Side-chain swaps in a nanobody against a thioredoxin family protein

The target is a thioredoxin family protein from Salipaludibacillus.

Target sequence: MITLKHNGELNTERIKWIYLYTPLCGTCQLARSFIELAEKAYGESFIYELDLNYFKNGAQLWGIESVPCLVKIAEGKPIKKLYAFESVSTVFEFISTH

Starting nanobody, numbered sequentially along the chain: QVQLVESGGGLVQAGGSLRLSCAASRSGDIIEIMGWYRQAPGKQRELVADIKNDGTTDYADSVKGRFTIARDNAKNTAYLQMNSLKPEDTAVYYCNAFVGRDRFVNLWGQGTQVTVSS

Every structure and binding outcome here is computed rather than measured.

Binder N106 rests against target E65 and hydrogen-bonds to the backbone of I64 and E65. What happens with N to D at position 106?

Result: A large predicted loss against the starting design, with no reliable bound structure. A negative charge probably sits poorly beside backbone carbonyls and the acidic target E65.

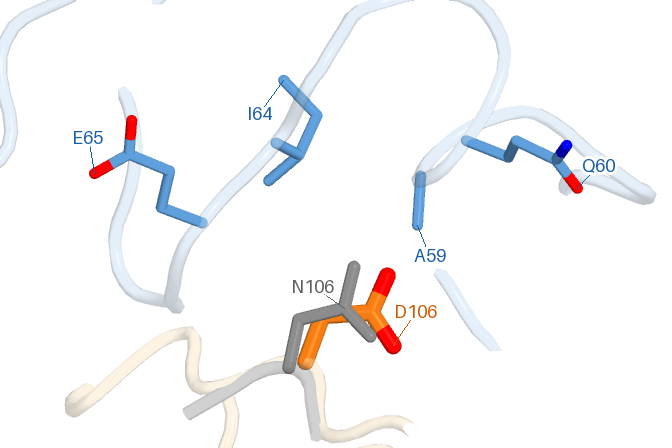
N to D at position 106, overlaid on the earlier pose, with the old side chain gray, the new one orange and target A59, Q60, I64 and E65 blue. Dashes in these pictures mark polar contacts in a single prediction; a bond that most other predictions lack is treated as absent in the text.

Binder F98, in CDR3, lies against target L52 and S66. How does F to L at position 98 fare?

Result: The variant ranks far lower and cannot be placed with confidence. In this sequence background, leucine may fail to replace the ring's packing.

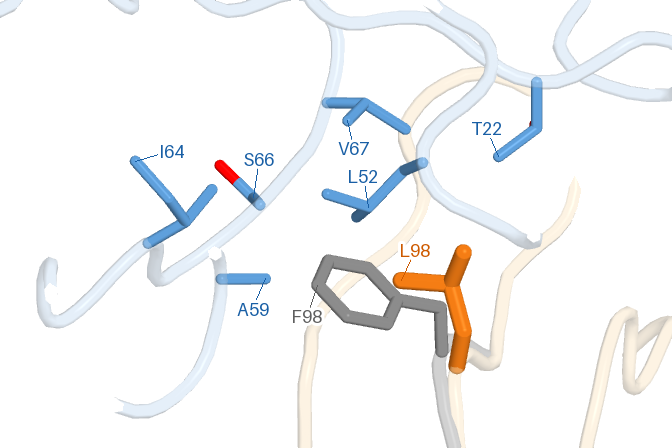
F to L at position 98, with target T22, L52, S66 and V67.

Binder D54, in CDR2, only grazes target Y54. What does D to V at position 54 do?

Result: The calculation strongly disfavors it and finds no dependable pose. So faint a contact does not explain the drop.

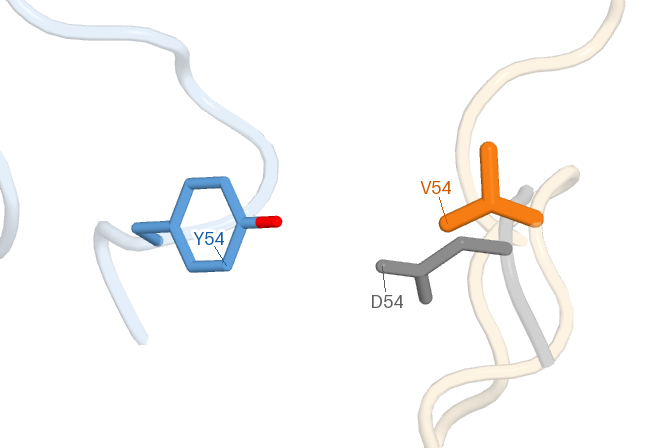
D to V at position 54, overlaid on the earlier pose, with target Y54.

Binder V105 brushes target E65 and S66. What follows from V to N at position 105?

Result: The swap is expected to reduce affinity sharply, and the binding mode becomes uncertain. Valine may matter more for the shape of CDR3 than for direct contact.

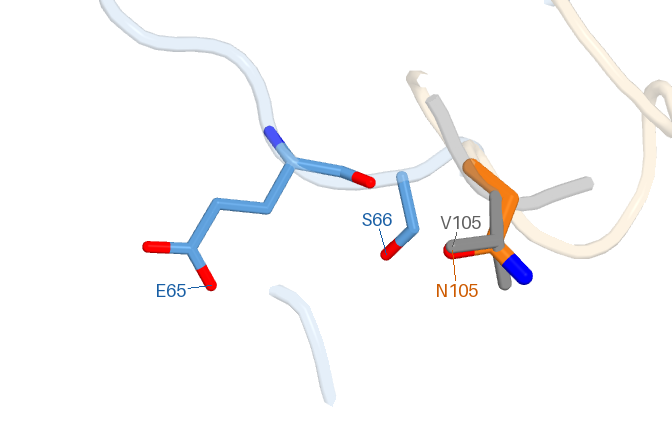
V to N at position 105, overlaid on the earlier pose, with target E65 and S66.

Binder N106 still bonds to the target backbone at I64 and E65. What about N to F at position 106?

Result: A large predicted loss, without a trustworthy complex. The ring may be too bulky for this spot.

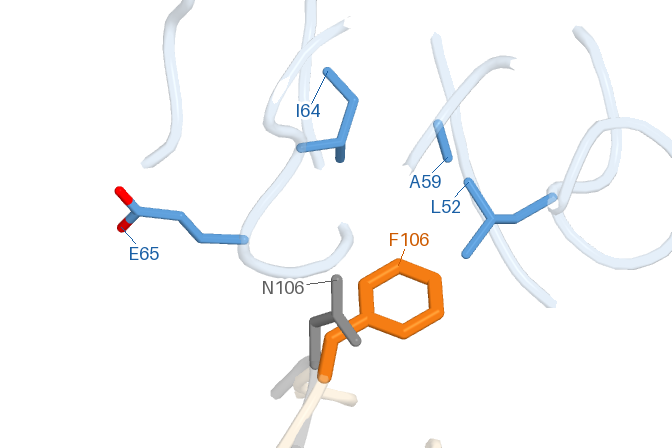
N to F at position 106, with target L52, A59, I64 and E65.

Binder R103 leans on target S66. How does R to V at position 103 rank?

Result: Far lower, with no clear placement on the target. Short, branched valine probably lacks the reach and polar groups useful here.

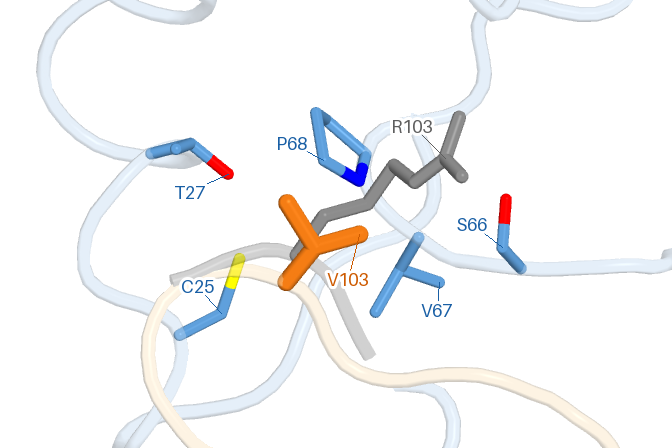
R to V at position 103, with target T27, S66, V67 and P68.

Binder D58 makes no lasting contact with the target. What is the effect of D to Y at position 58?

Result: It is strongly disfavored by the calculation, and the pose is unresolved. The contacts offer no explanation.

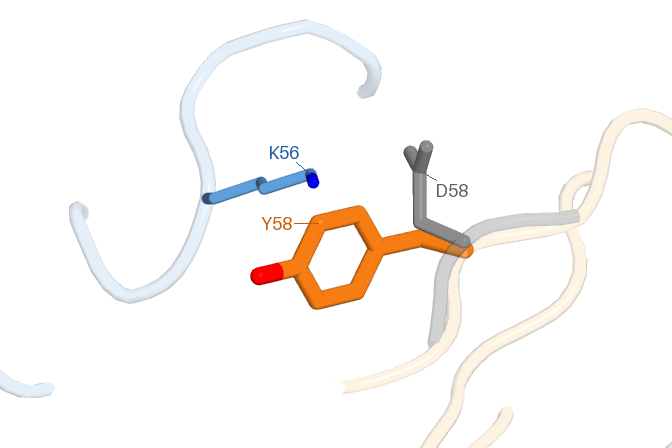
D to Y at position 58, overlaid on the earlier pose, with target K56.

The working design is still the starting sequence, with F98 against target L52 and S66. What does F to I at position 98 bring?

Result: A predicted gain, and this variant becomes the working design. I98 nestles against target T22, L52, N53 and K56. Binder R45 gains hydrogen bonds to target N57 and Q60, and binder D50 forms a salt bridge with target K56, while binder I33 and K52 lose some packing. The compact, branched side chain seems to let the interface settle differently.

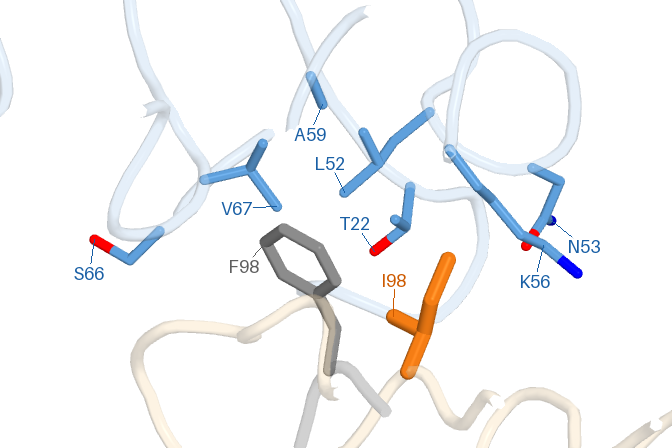
F to I at position 98, with target T22, L52, N53 and K56.

Binder E32 touches and hydrogen-bonds to target T22 and L24, binder I98 meets target T22, L52, N53 and K56, and binder N106 now engages target K56. What happens with E to L at position 32, I to F at position 98 and N to F at position 106 together?

Result: The variant ranks far below the working design and has no reliable pose. Lost hydrogen bonds and added bulk are plausible causes, but no single swap can be blamed.

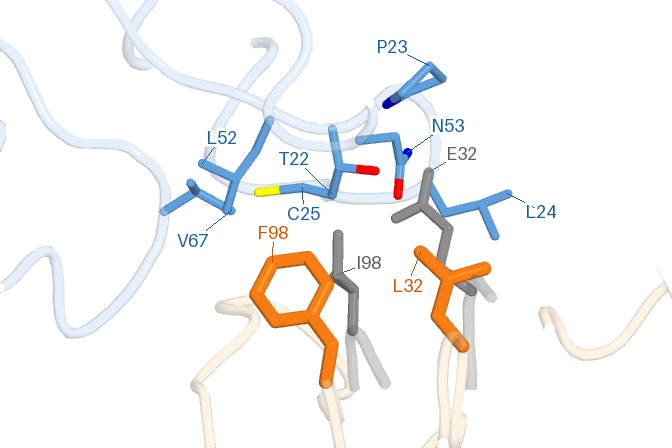
I to F at position 98 and E to L at position 32, with target T22, L24, L52 and N53.

The backbone of binder D102 hydrogen-bonds to target T27. How does D to H at position 102 fare?

Result: A predicted loss. The nanobody adopts a different pose, with H102 bonding backbone to backbone with target G76. Aspartate may help hold the loop in the shape that meets T27.

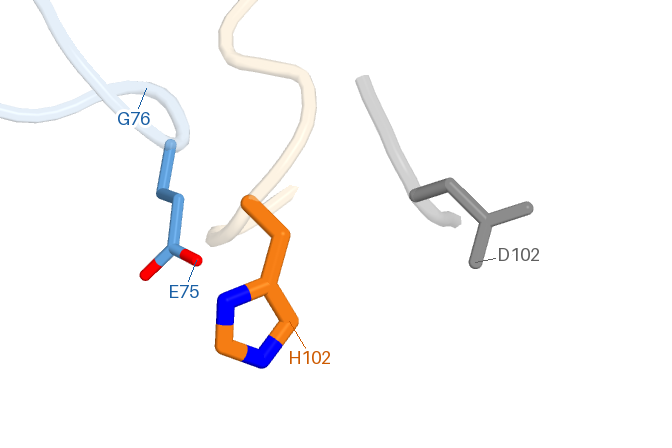
D to H at position 102, with the old binder overlaid on the new pose, beside target E75 and G76.

Binder E32 bonds to target T22 and L24, binder K52 skims target Y54, and binder N106 touches target K56 and bonds to its backbone. What comes of combining E to D at position 32, K to T at position 52 and N to L at position 106?

Result: The combination is expected to enhance affinity and becomes the working design. D32 touches target L24 and hydrogen-bonds to N53, binder T52 has no persistent contact, and L106 lies along target K56. Binder I33 gains contacts with target N53 and K56, while the salt bridge from binder D50 and some packing elsewhere disappear. The shorter acid may fit better, and leucine may suit the lysine's hydrocarbon stem, but the credit cannot be divided.

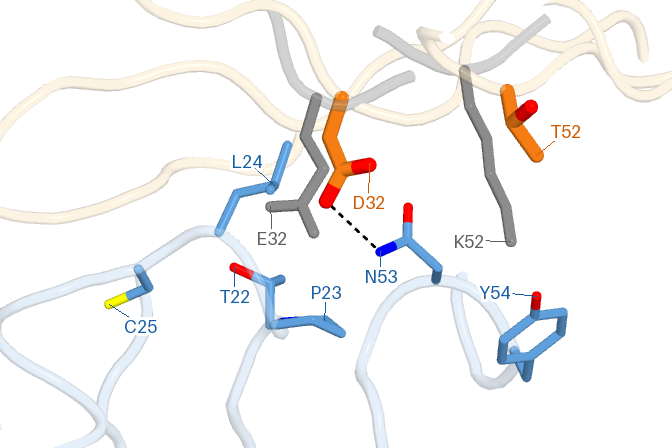
E to D at position 32 and K to T at position 52, with target T22, L24, N53 and Y54.

Binder F104 covers target L24 and C25 and pairs its backbone with that of V67. What does F to V at position 104 do?

Result: The calculation heavily disfavors it. Valine keeps the backbone bond and touches target C25 and V67, but no longer reaches L24. This hydrophobic patch appears to need a broad side chain.

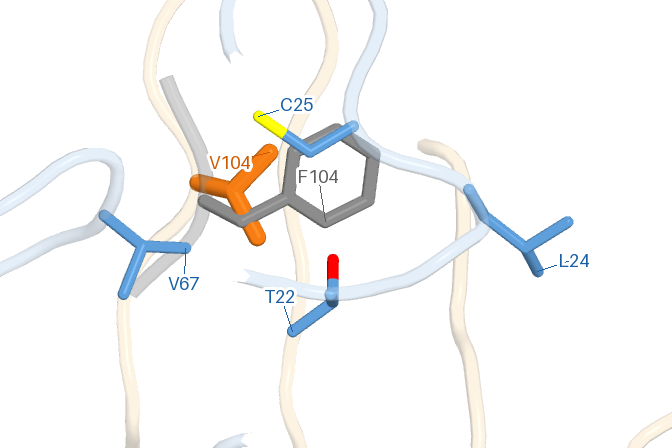
F to V at position 104, with target T22, L24, C25 and V67.

Binder I33 sits against target N53, and its backbone bonds to target K56. How does I to R at position 33 rank?

Result: Much lower. Arginine still touches N53, but the bond to K56 is gone, perhaps because the two positive charges repel.

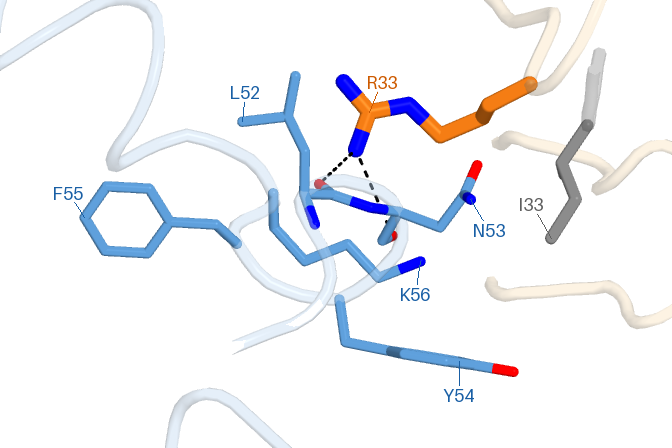
I to R at position 33, with target L52, N53, Y54 and K56.

Binder F104 remains over target L24 and C25, bonded to V67. What about F to W at position 104?

Result: Predicted binding is essentially unchanged, and the working design keeps F104. Tryptophan preserves those contacts, though others shift along CDR3. Either aromatic ring seems able to cover the patch.

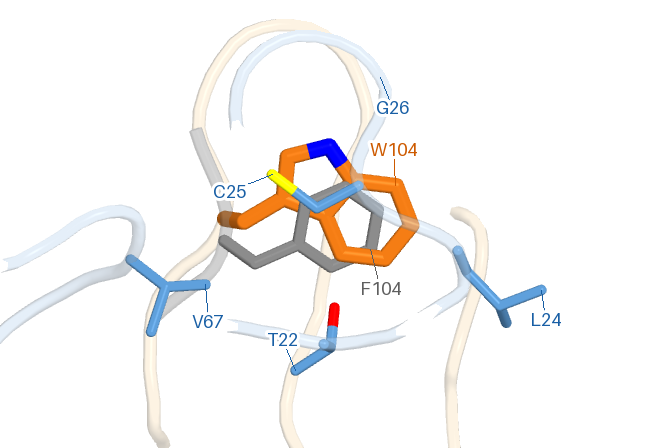
F to W at position 104, with target L24, C25, G26 and V67.

Binder L106 rests on target K56. What follows from L to W at position 106?

Result: A large predicted loss, even though tryptophan reaches target L52, A59 and Q60 and bonds to the backbone of I64. It gives up K56, and its bulk may strain the loop. Extra contacts need not mean a better fit.

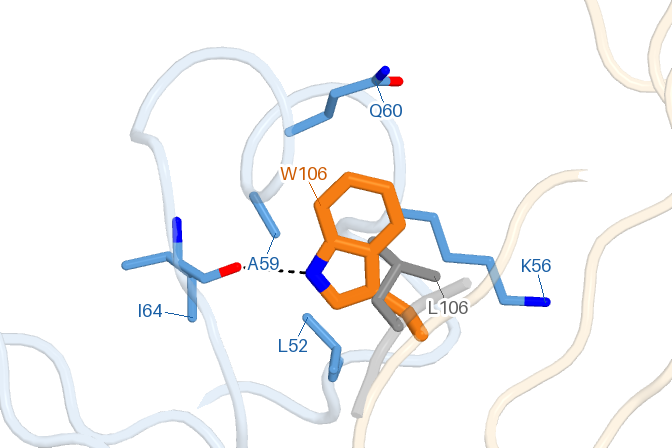
L to W at position 106, with target L52, K56, A59, Q60 and I64.

Starting again from binder L106 against target K56, how does L to E at position 106 fare?

Result: It is expected to reduce affinity greatly, and no convincing complex emerges. As with aspartate, the site seems to resist a negative charge despite the nearby lysine.

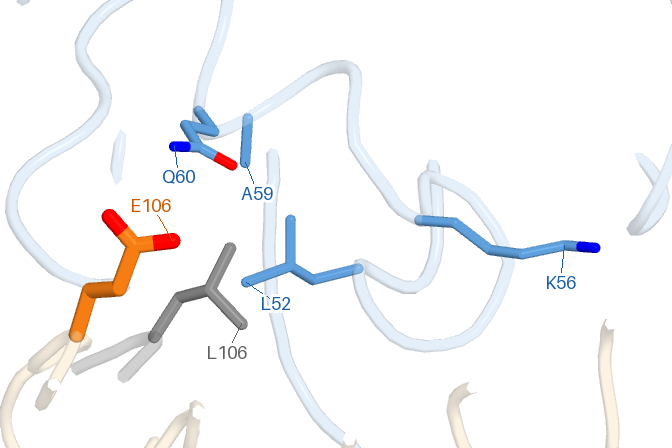
L to E at position 106, with target L52, K56, A59 and Q60.

Binder D102 meets target T27 through a backbone hydrogen bond. What does D to F at position 102 do?

Result: The variant ranks lower. That bond survives, but binder R103 loses its bond to the backbone of target P68. Like histidine, phenylalanine may suit this turn less well than a small acid.

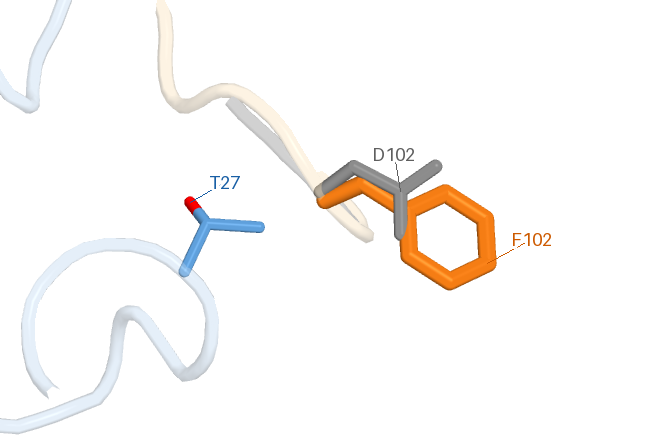
D to F at position 102, with target T27.

Binder I98 contacts target T22, L52, N53 and K56. What happens with I to L at position 98?

Result: The swap is favored by the calculation and joins the working design. Leucine keeps T22, L52 and N53 but leaves K56. Binder D32 gains a hydrogen bond to target T22, and binder D102 gains a backbone bond with target G26 and packing against T27, while binder R103 and V105 lose contacts. Leucine here was a large predicted loss in the starting sequence, so its value apparently depends on one or more of the swaps at 32, 52 and 106.

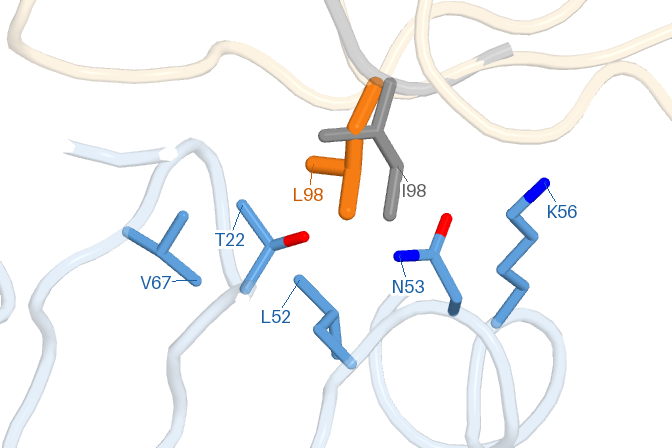
I to L at position 98, with target T22, L52, N53, K56 and V67.

Binder I33 contacts target N53, Y54 and K56, binder N96 touches and hydrogen-bonds to target K56, and binder V105 grazes target E65 and S66. What comes of I to S at position 33, N to Y at position 96 and V to Q at position 105 together?

Result: A large predicted loss. S33 hydrogen-bonds to target N53 but loses isoleucine's packing, Y96 touches target K56 without bonding to it, and Q105 stays peripheral. Binder D50 regains its salt bridge, but binder R45 loses hydrogen bonds to target N57 and Q60. Any of the three swaps could be responsible.

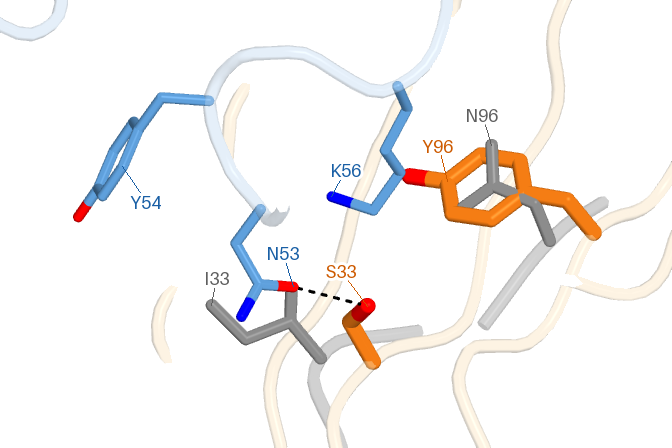
I to S at position 33 and N to Y at position 96, with target N53, Y54 and K56.

The best design overall ranks far higher than the start and has a confidently predicted interface. It carries E to D at position 32, K to T at position 52, F to L at position 98 and N to L at position 106.

Final sequence: QVQLVESGGGLVQAGGSLRLSCAASRSGDIIDIMGWYRQAPGKQRELVADITNDGTTDYADSVKGRFTIARDNAKNTAYLQMNSLKPEDTAVYYCNALVGRDRFVLLWGQGTQVTVSS

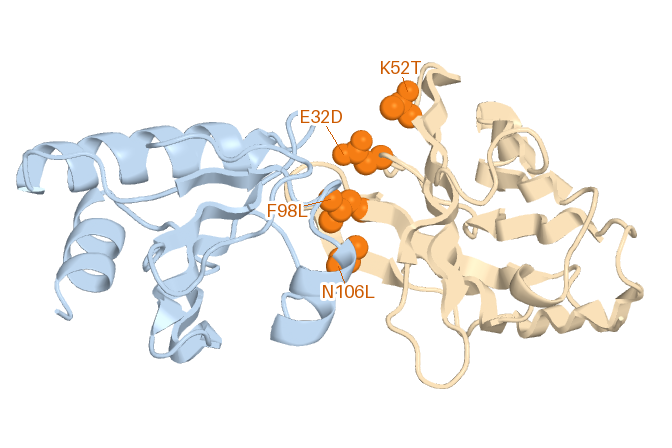
The whole final complex, with the target pale blue, the binder pale orange and the side chains that differ from the start as orange spheres.

The predictions favor a binder whose CDR3 combines hydrophobic packing with backbone hydrogen bonds to target G26, T27, E65 and V67. They prefer an aromatic F or W at binder position 104, over target L24 and C25, and a medium aliphatic side chain at 98, against target T22, L52 and N53. Isoleucine serves there in the starting background, while leucine ranks higher alongside binder D32, T52 and L106. In that jointly favored set, D32 bonds to target T22 and N53, and L106 lies on target K56.

Around this core, the predictions favor keeping binder I33 against target N53 and Y54, D102 at target T27, and R103 reaching target S66, P68 and Y83. Binder N96 and the framework residues Y37, R45 and W108 hold target K56, N57 and Q60 in the model. The calculations disfavor acids or aromatic rings at 106, a small side chain at 104, arginine at 33 and rings at 102. They also argue for caution at binder D54, D58 and V105, where swaps bring large predicted losses despite little or no contact with the target.